Tuning a nanobody against a winged helix-turn-helix regulator

The target is a winged helix-turn-helix transcriptional regulator from Eubacteriales.

Target sequence: MAEKRRRSGTCYCIQLRRAASRVTEQYDAALAPVGLTVGQYSLLAHLERLEPVSVSVLAEEMELERTTLVRTLKPVLARHWVTDAAEPGRRSRALTLTGAGRSLLEQARPLWRAAQADVEHRLGEDGVAALEALLDQLEF

Starting nanobody, numbered sequentially along the chain: EVQLVESGGGLVQTGDSLRLSCAASGSISSVASMAWFRQAPGKQRELVARVRHDGDTGYADFAKVRFTISRDTAKQTVYLQMSSLRPEDTAVYYCAVLYRRKRYWGQGTQVTVSS

Structure prediction before any mutation:
């Protein structure tokens, strides 16, 4: 087996985007039984830690563009998993989980953990460590 | 804007321990990721260790056993505890912060490990 197979002239950015898309699909499939995408799961999980929190602060904490977060929030607010309420004496509105949102997150968490475990199994312990190191180098 | 100031470098002997500190001046939020890199003469700058805002840490292979990264979010400071130092660890050590998709670097602090 040639060790350089699959090392074409393909752009590194495109390779990373393709891998991210594939992994996203796998997480979405794992979360499908509870009707969540991985983006929605991530939003609910961040809110659990940070609530009450503004849209701007939540976007910063999730390292997302504000517009991307607003798009993700729209269906979540419509489903009443999250509430957006003005606080007395404040200029900005605060996001919090509803009871339904908390219950959904609890149901979703083991499904998400199973997706995490699948990635860990496919890569192995050394593979996960190598991936994290490479991503750290690219991000800095 | 963020400014980083490293301290704690110096000349030590093989086997010694050394603790590096990097204080961030300016406003960063708790979401910043902080890291240490090093660059030996004629070598590329390489990651030593990083710590994310949630406390998750990562280490280069050479650092896994001998080095520990930690942060004090209230003081906006990251530390690198280095033990069992070897001559191969001789390098300029740089603090790095990733915040709001921007990278910030300190000026570096020299660590020299003699035999």

All structures here, and every shift in binding, are computed predictions that no experiment has confirmed.

1. Y99Q/R101Q ranks worse than the starting design, which remains the parent. Both positions lie in the nanobody's CDR3. In the parent, Y99 hydrogen-bonds to target E60, while R101 forms a salt bridge with target E65 and a hydrogen bond to the backbone of E63. The variant cannot be placed on the target with confidence, so its contacts are unknown. Glutamine can donate hydrogen bonds, but it lacks arginine's charge and tyrosine's ring, and may be a poorer partner for these glutamates. Either substitution could be responsible.

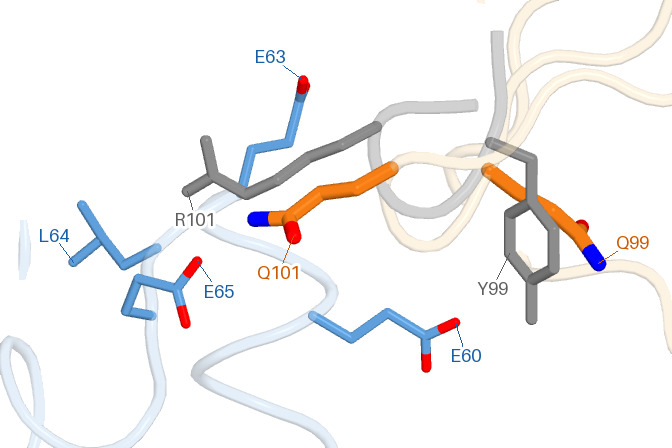
Y99Q and R101Q beside target E60, E63, L64 and E65, with old side chains in gray, new ones in orange and target residues in blue. Each close-up shows one of several predicted models, with close polar atoms joined by dashes; the text follows the consensus of the predictions, so the two can differ.

2. With R50K in CDR2, the predicted effect is negative, and the parent keeps its arginine. R50 lies against target D136 and forms a salt bridge with it, whereas the lysine variant has no dependable binding mode. Since both residues are positive, charge alone seems insufficient here. Arginine's flat guanidinium group reaches farther and can meet both oxygens of a carboxylate, a geometry that lysine's single amino group does not reproduce.

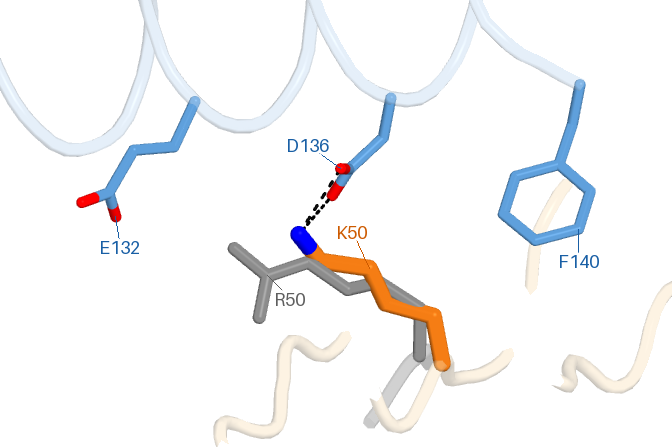
R50K with target E132, D136 and F140.

3. S29F/L98D gives a predicted loss and is set aside. The parent's S29, in CDR1, only grazes target E60, while L98, in CDR3, rests against target E139 and F140. Where the variant sits is uncertain. An aspartate at 98 would put a negative charge next to a glutamate and remove a hydrophobic neighbor from the phenylalanine, which is a plausible cost. The bulky new ring at 29 could also contribute, and this variant does not separate the two.

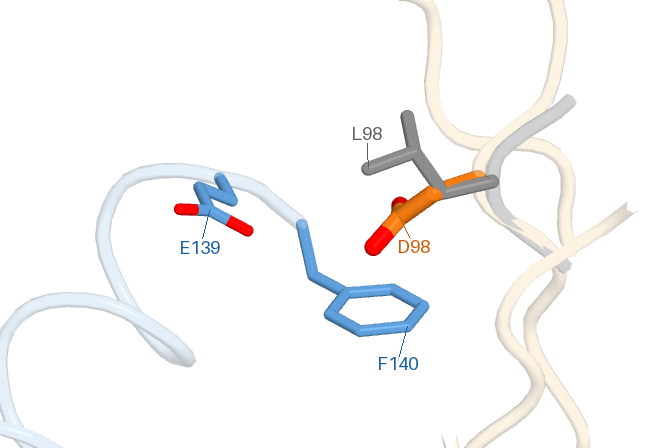
L98D near target E139 and F140, with the variant superimposed on the parent's pose.

4. V31I/D56N ranks better and becomes the parent. In CDR1, V31 packs against target E60 and E61, yet the isoleucine replacing it makes no lasting contact. Position 56, in CDR2, has no consistent contact as either aspartate or asparagine. What the variant gains appears nearby, where nanobody S29 now hydrogen-bonds to target E60 and A32 packs against E63. The larger side chain at 31 may shift CDR1, and shedding a negative charge may help on an acidic surface, but neither substitution can be credited alone.

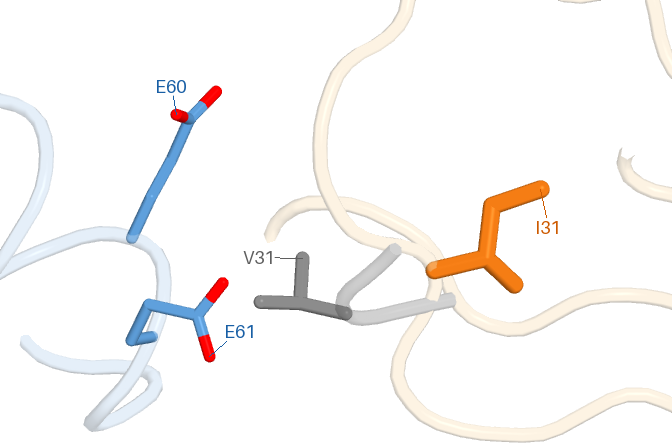
V31I next to target E60 and E61.

5. A35G/R52I brings a large predicted loss, so the parent is unchanged. Nanobody A35, at the end of CDR1, lies against target F140, and R52, in CDR2, forms salt bridges with target D136 and E139. No convincing arrangement of the complex emerges for the variant. Glycine removes the methyl group that meets the aromatic ring, and isoleucine offers nothing to pair with a carboxylate. Both are reasonable sources of trouble, though their shares are unknown.

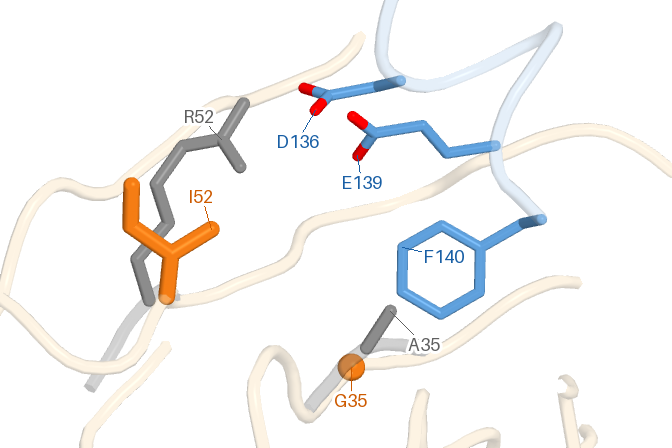
R52I and A35G, overlaid on the parent's pose, with target D136, E139 and F140.

6. For N56I, the modelled interface deteriorates, and the substitution is dropped. The parent's N56 has no persistent contact with the target, and the variant's placement is too uncertain to interpret, so contacts do not explain the result. One possibility is that a branched, hydrophobic residue suits this part of CDR2 less well than asparagine does.

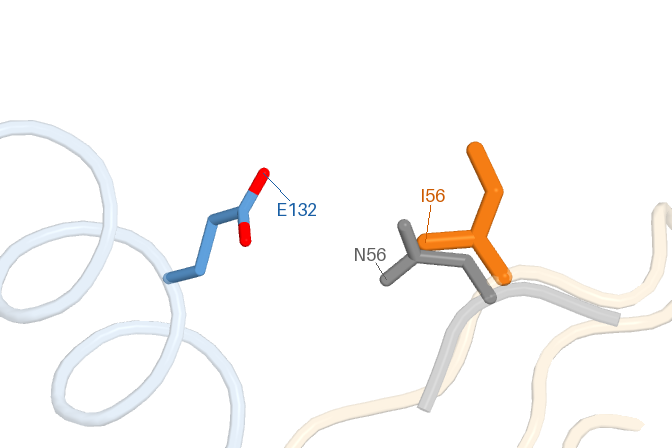
N56I and target E132.

7. N56G, at the same position, ranks worse, and asparagine stays. Again there is no direct contact to lose and no reliable model of the variant complex. With both a bulky hydrophobe and the smallest residue falling short, size alone is an unlikely explanation. Asparagine may help hold the shape of CDR2, although the contacts give no evidence on this.

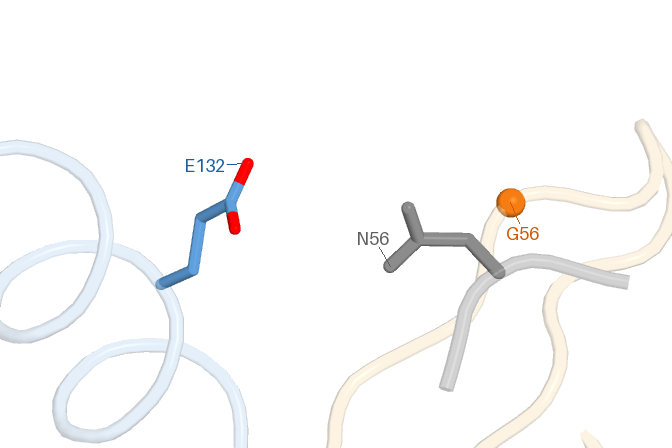
N56G and target E132.

8. The predicted effect of R101Y is negative, and it is not carried forward. In the parent, this CDR3 arginine lies along target E65 and makes a salt bridge with it. With tyrosine, the position of the nanobody is poorly defined. Tyrosine keeps bulk and a hydrogen-bond donor but gives up the charge, suggesting that this acidic target loop prefers a positive partner. That fits the glutamine in variant 1, although it came with a second substitution.

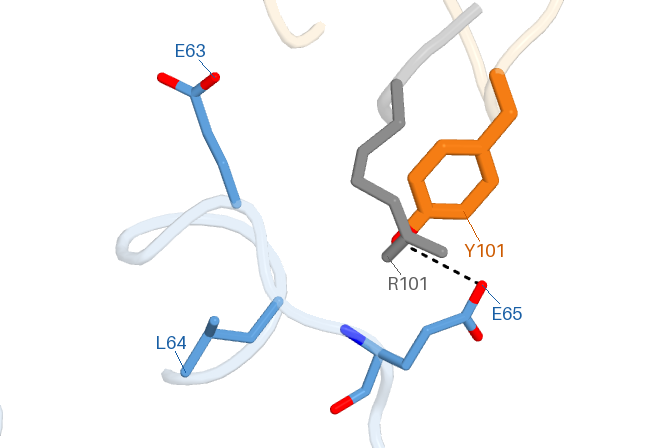
R101Y alongside target E63, L64 and E65.

9. S33R produces a large predicted gain and becomes the parent. The serine, in CDR1, simply packs against target F140. Arginine keeps that contact, lies against target E63, and forms salt bridges with E63, D136 and E139. The surroundings adjust too: nanobody S30 and A32 settle against target E61, and framework R45 gains a backbone hydrogen bond with Q137. In exchange, the nanobody loses the hydrogen bond from S29 to E60 and the salt bridges from R52 to D136 and from R100 to E60. The likely advantage is that one long, positive side chain ties the target's acidic loop to its acidic terminal helix.

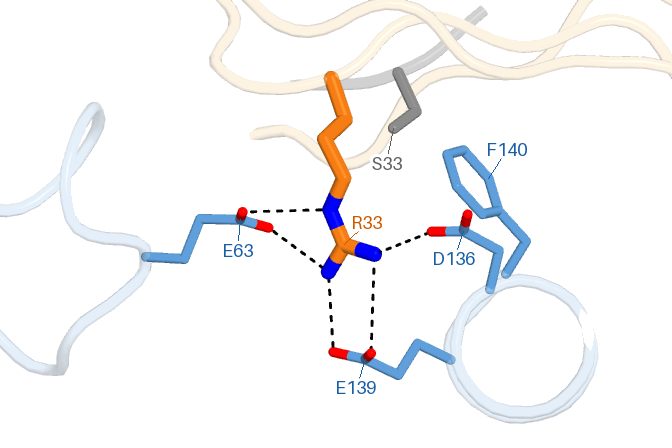
S33R among target E63, D136, E139 and F140.

10. With H53S, the modelled interface improves, and this variant takes over as parent. The CDR2 histidine packs against target E61, whereas serine forms a hydrogen bond with it. A small hydroxyl group is a good donor for a carboxylate, and it probably reaches a favorable geometry here more easily than the bulkier ring does.

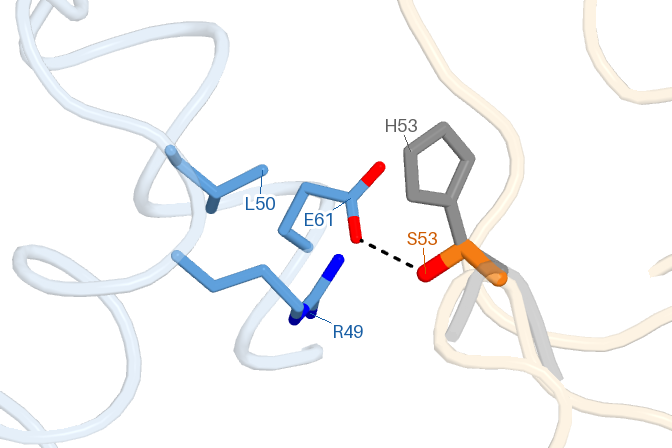
H53S with target R49, L50 and E61.

11. L98N ranks about level with the parent, so leucine is retained. In CDR3, L98 packs against target E139 and F140. Asparagine preserves the F140 contact and hydrogen-bonds to the backbone of E139. Elsewhere, nanobody R33 now packs against E139 and S53 hydrogen-bonds to target R49. The new polar contacts may simply offset the hydrophobic surface given up. Position 98 therefore need not be hydrophobic, which hints that any harm from aspartate in variant 3 came from its charge.

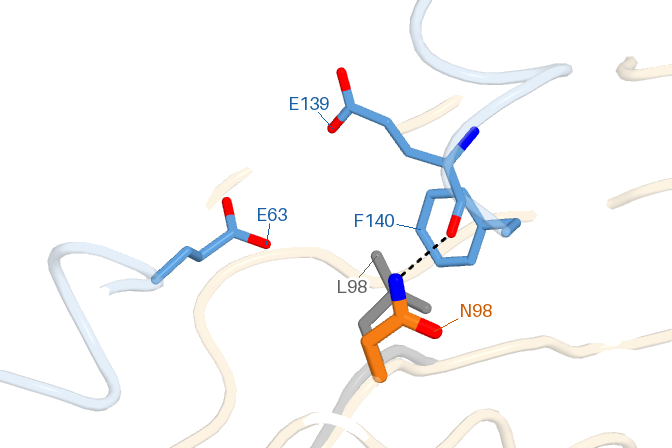
L98N with target E63, E139 and F140.

12. D54Y ranks far worse and is discarded. The parent's D54, in CDR2, rests against target R49. Tyrosine keeps that packing and adds a hydrogen bond to R49. The variant also gains salt bridges from nanobody R50 to target E132 and from R52 to D136, and I31 now meets E61. However, S30 loses its hydrogen bond and packing with E61, and A32 no longer touches that glutamate. The large ring may disturb the seating of CDR1, and removing a negative charge beside R49 may cost something too. Added contacts do not guarantee a better predicted interface.

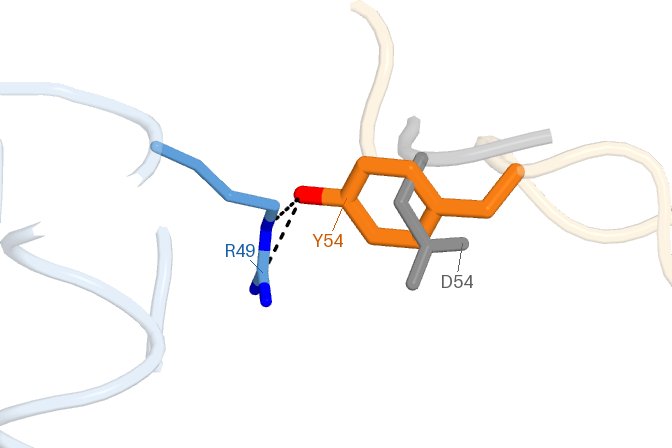
D54Y next to target R49.

13. Under R33Y, the modelled interface deteriorates sharply, and the parent stands. Tyrosine hydrogen-bonds to target D136 and packs against D136 and F140, but arginine's salt bridges to E63, D136 and E139 are gone. The changes spread: nanobody A35 loses contact with F140, and framework F37 and R45 lose theirs with Q137. Taken with variant 9, this suggests that position 33 needs positive charge as well as reach, since neither a small nor a large hydroxyl-bearing residue matches arginine.

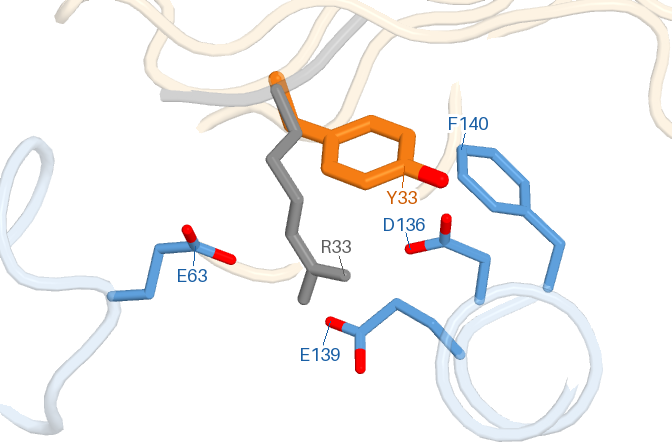
R33Y among target E63, D136, E139 and F140.

14. R50H/D54W, both in CDR2, gives a large predicted loss and is not kept. Histidine makes a hydrogen bond to target D136 in place of arginine's salt bridge and packing. Tryptophan extends the contact at 54 from target R49 to H46 as well. Nanobody R52 gains a hydrogen bond to the backbone of E61, but the framework gives ground: F37 leaves Q137, and L47 loses its packing on A133 and its backbone hydrogen bond with Q137. Variants 2 and 12 suggest that both positions are sensitive, so the loss cannot be assigned to one.

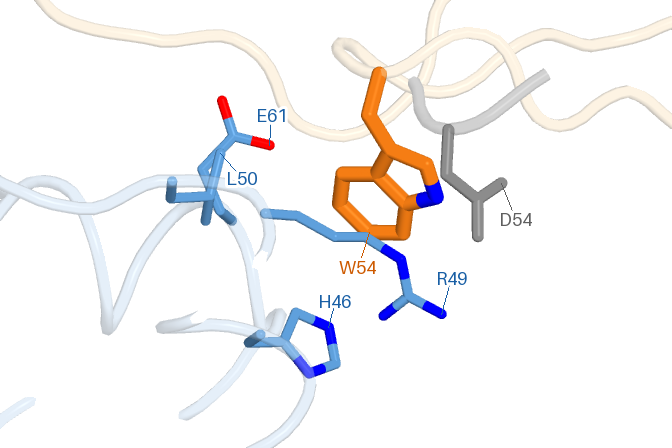
D54W with target H46, R49, L50 and E61.

15. For R103K, the predicted effect is essentially neutral, and the parent keeps arginine. This CDR3 residue hydrogen-bonds to the backbone of target E139 and F140 and packs against F140. Lysine retains only the packing. Those hydrogen bonds apparently add little, and a long, positive side chain alongside F140 may be enough. The same exchange at position 50 gave a predicted loss, so whether it counts as conservative depends on the site.

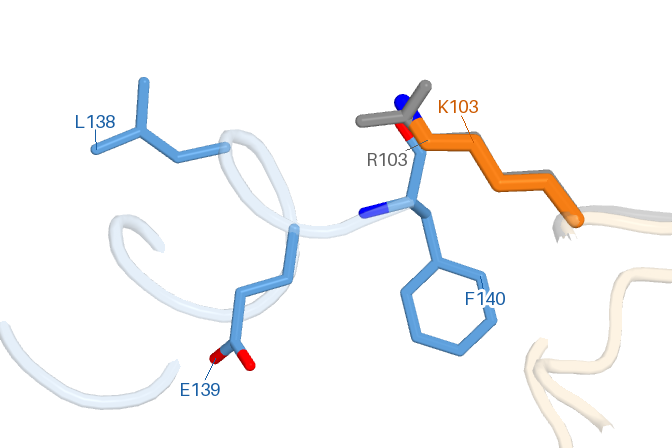
R103K beside target L138, E139 and F140.

16. R50I has a strongly negative predicted effect and is left behind. Isoleucine still packs against target D136 and also touches F140, but the salt bridge disappears. Nanobody R52 picks up a bridge to D136 and R33 packs against E139, while A32 loses contact with E61, and F37 and R45 lose theirs with Q137. Hydrophobic contact seems a poor replacement for this charge pair. Lysine, histidine and isoleucine all appear in lower-ranking variants, pointing to a need for both the charge and the shape of arginine.

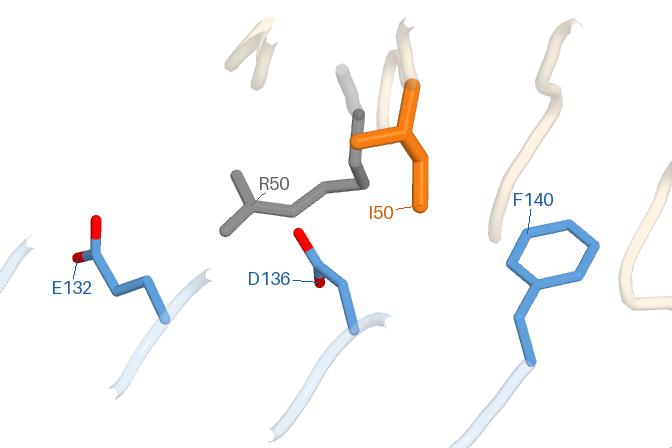
R50I with target E132, D136 and F140.

The best design overall is variant 10, which carries V31I/S33R/H53S/D56N. It ranks far better than the starting nanobody, and its interface is predicted with confidence.

Final sequence: EVQLVESGGGLVQTGDSLRLSCAASGSISSIARMAWFRQAPGKQRELVARVRSDGNTGYADFAKVRFTISRDTAKQTVYLQMSSLRPEDTAVYYCAVLYRRKRYWGQGTQVTVSS

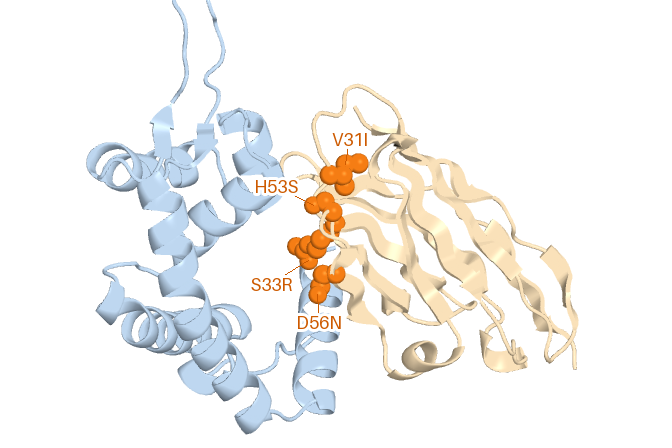
The whole final complex, with the target in pale blue, the nanobody in pale orange and the side chains that differ from the start as orange spheres.

For this target, the predictions favor well-placed positive charge against an acidic surface. The strongest cases are arginine at nanobody position 33, joining target E63 to D136 and E139, and arginine at 50, paired with D136. R101 is also preferred opposite E65. In the final model, R52 pairs with target E63 and K64 with D126, though neither was tested alone. At target E61, small residues are favored: serine at 53 donates a hydrogen bond, supported by S30 and A32.

The other center of the modelled interface is target F140, surrounded by nanobody A35, F37, A96, L98, R103 and W105, while framework F37, R45 and L47 hold the neighboring helix around Q137. There is some freedom here, with asparagine tolerated at 98 and lysine at 103. The predictions favor keeping aspartate at 54, beside target R49, and asparagine at 56, despite its lack of steady contact. They argue against replacing the arginines at 33, 50 and 101, against large aromatic residues at 54 and, more tentatively, against a negative charge at 98.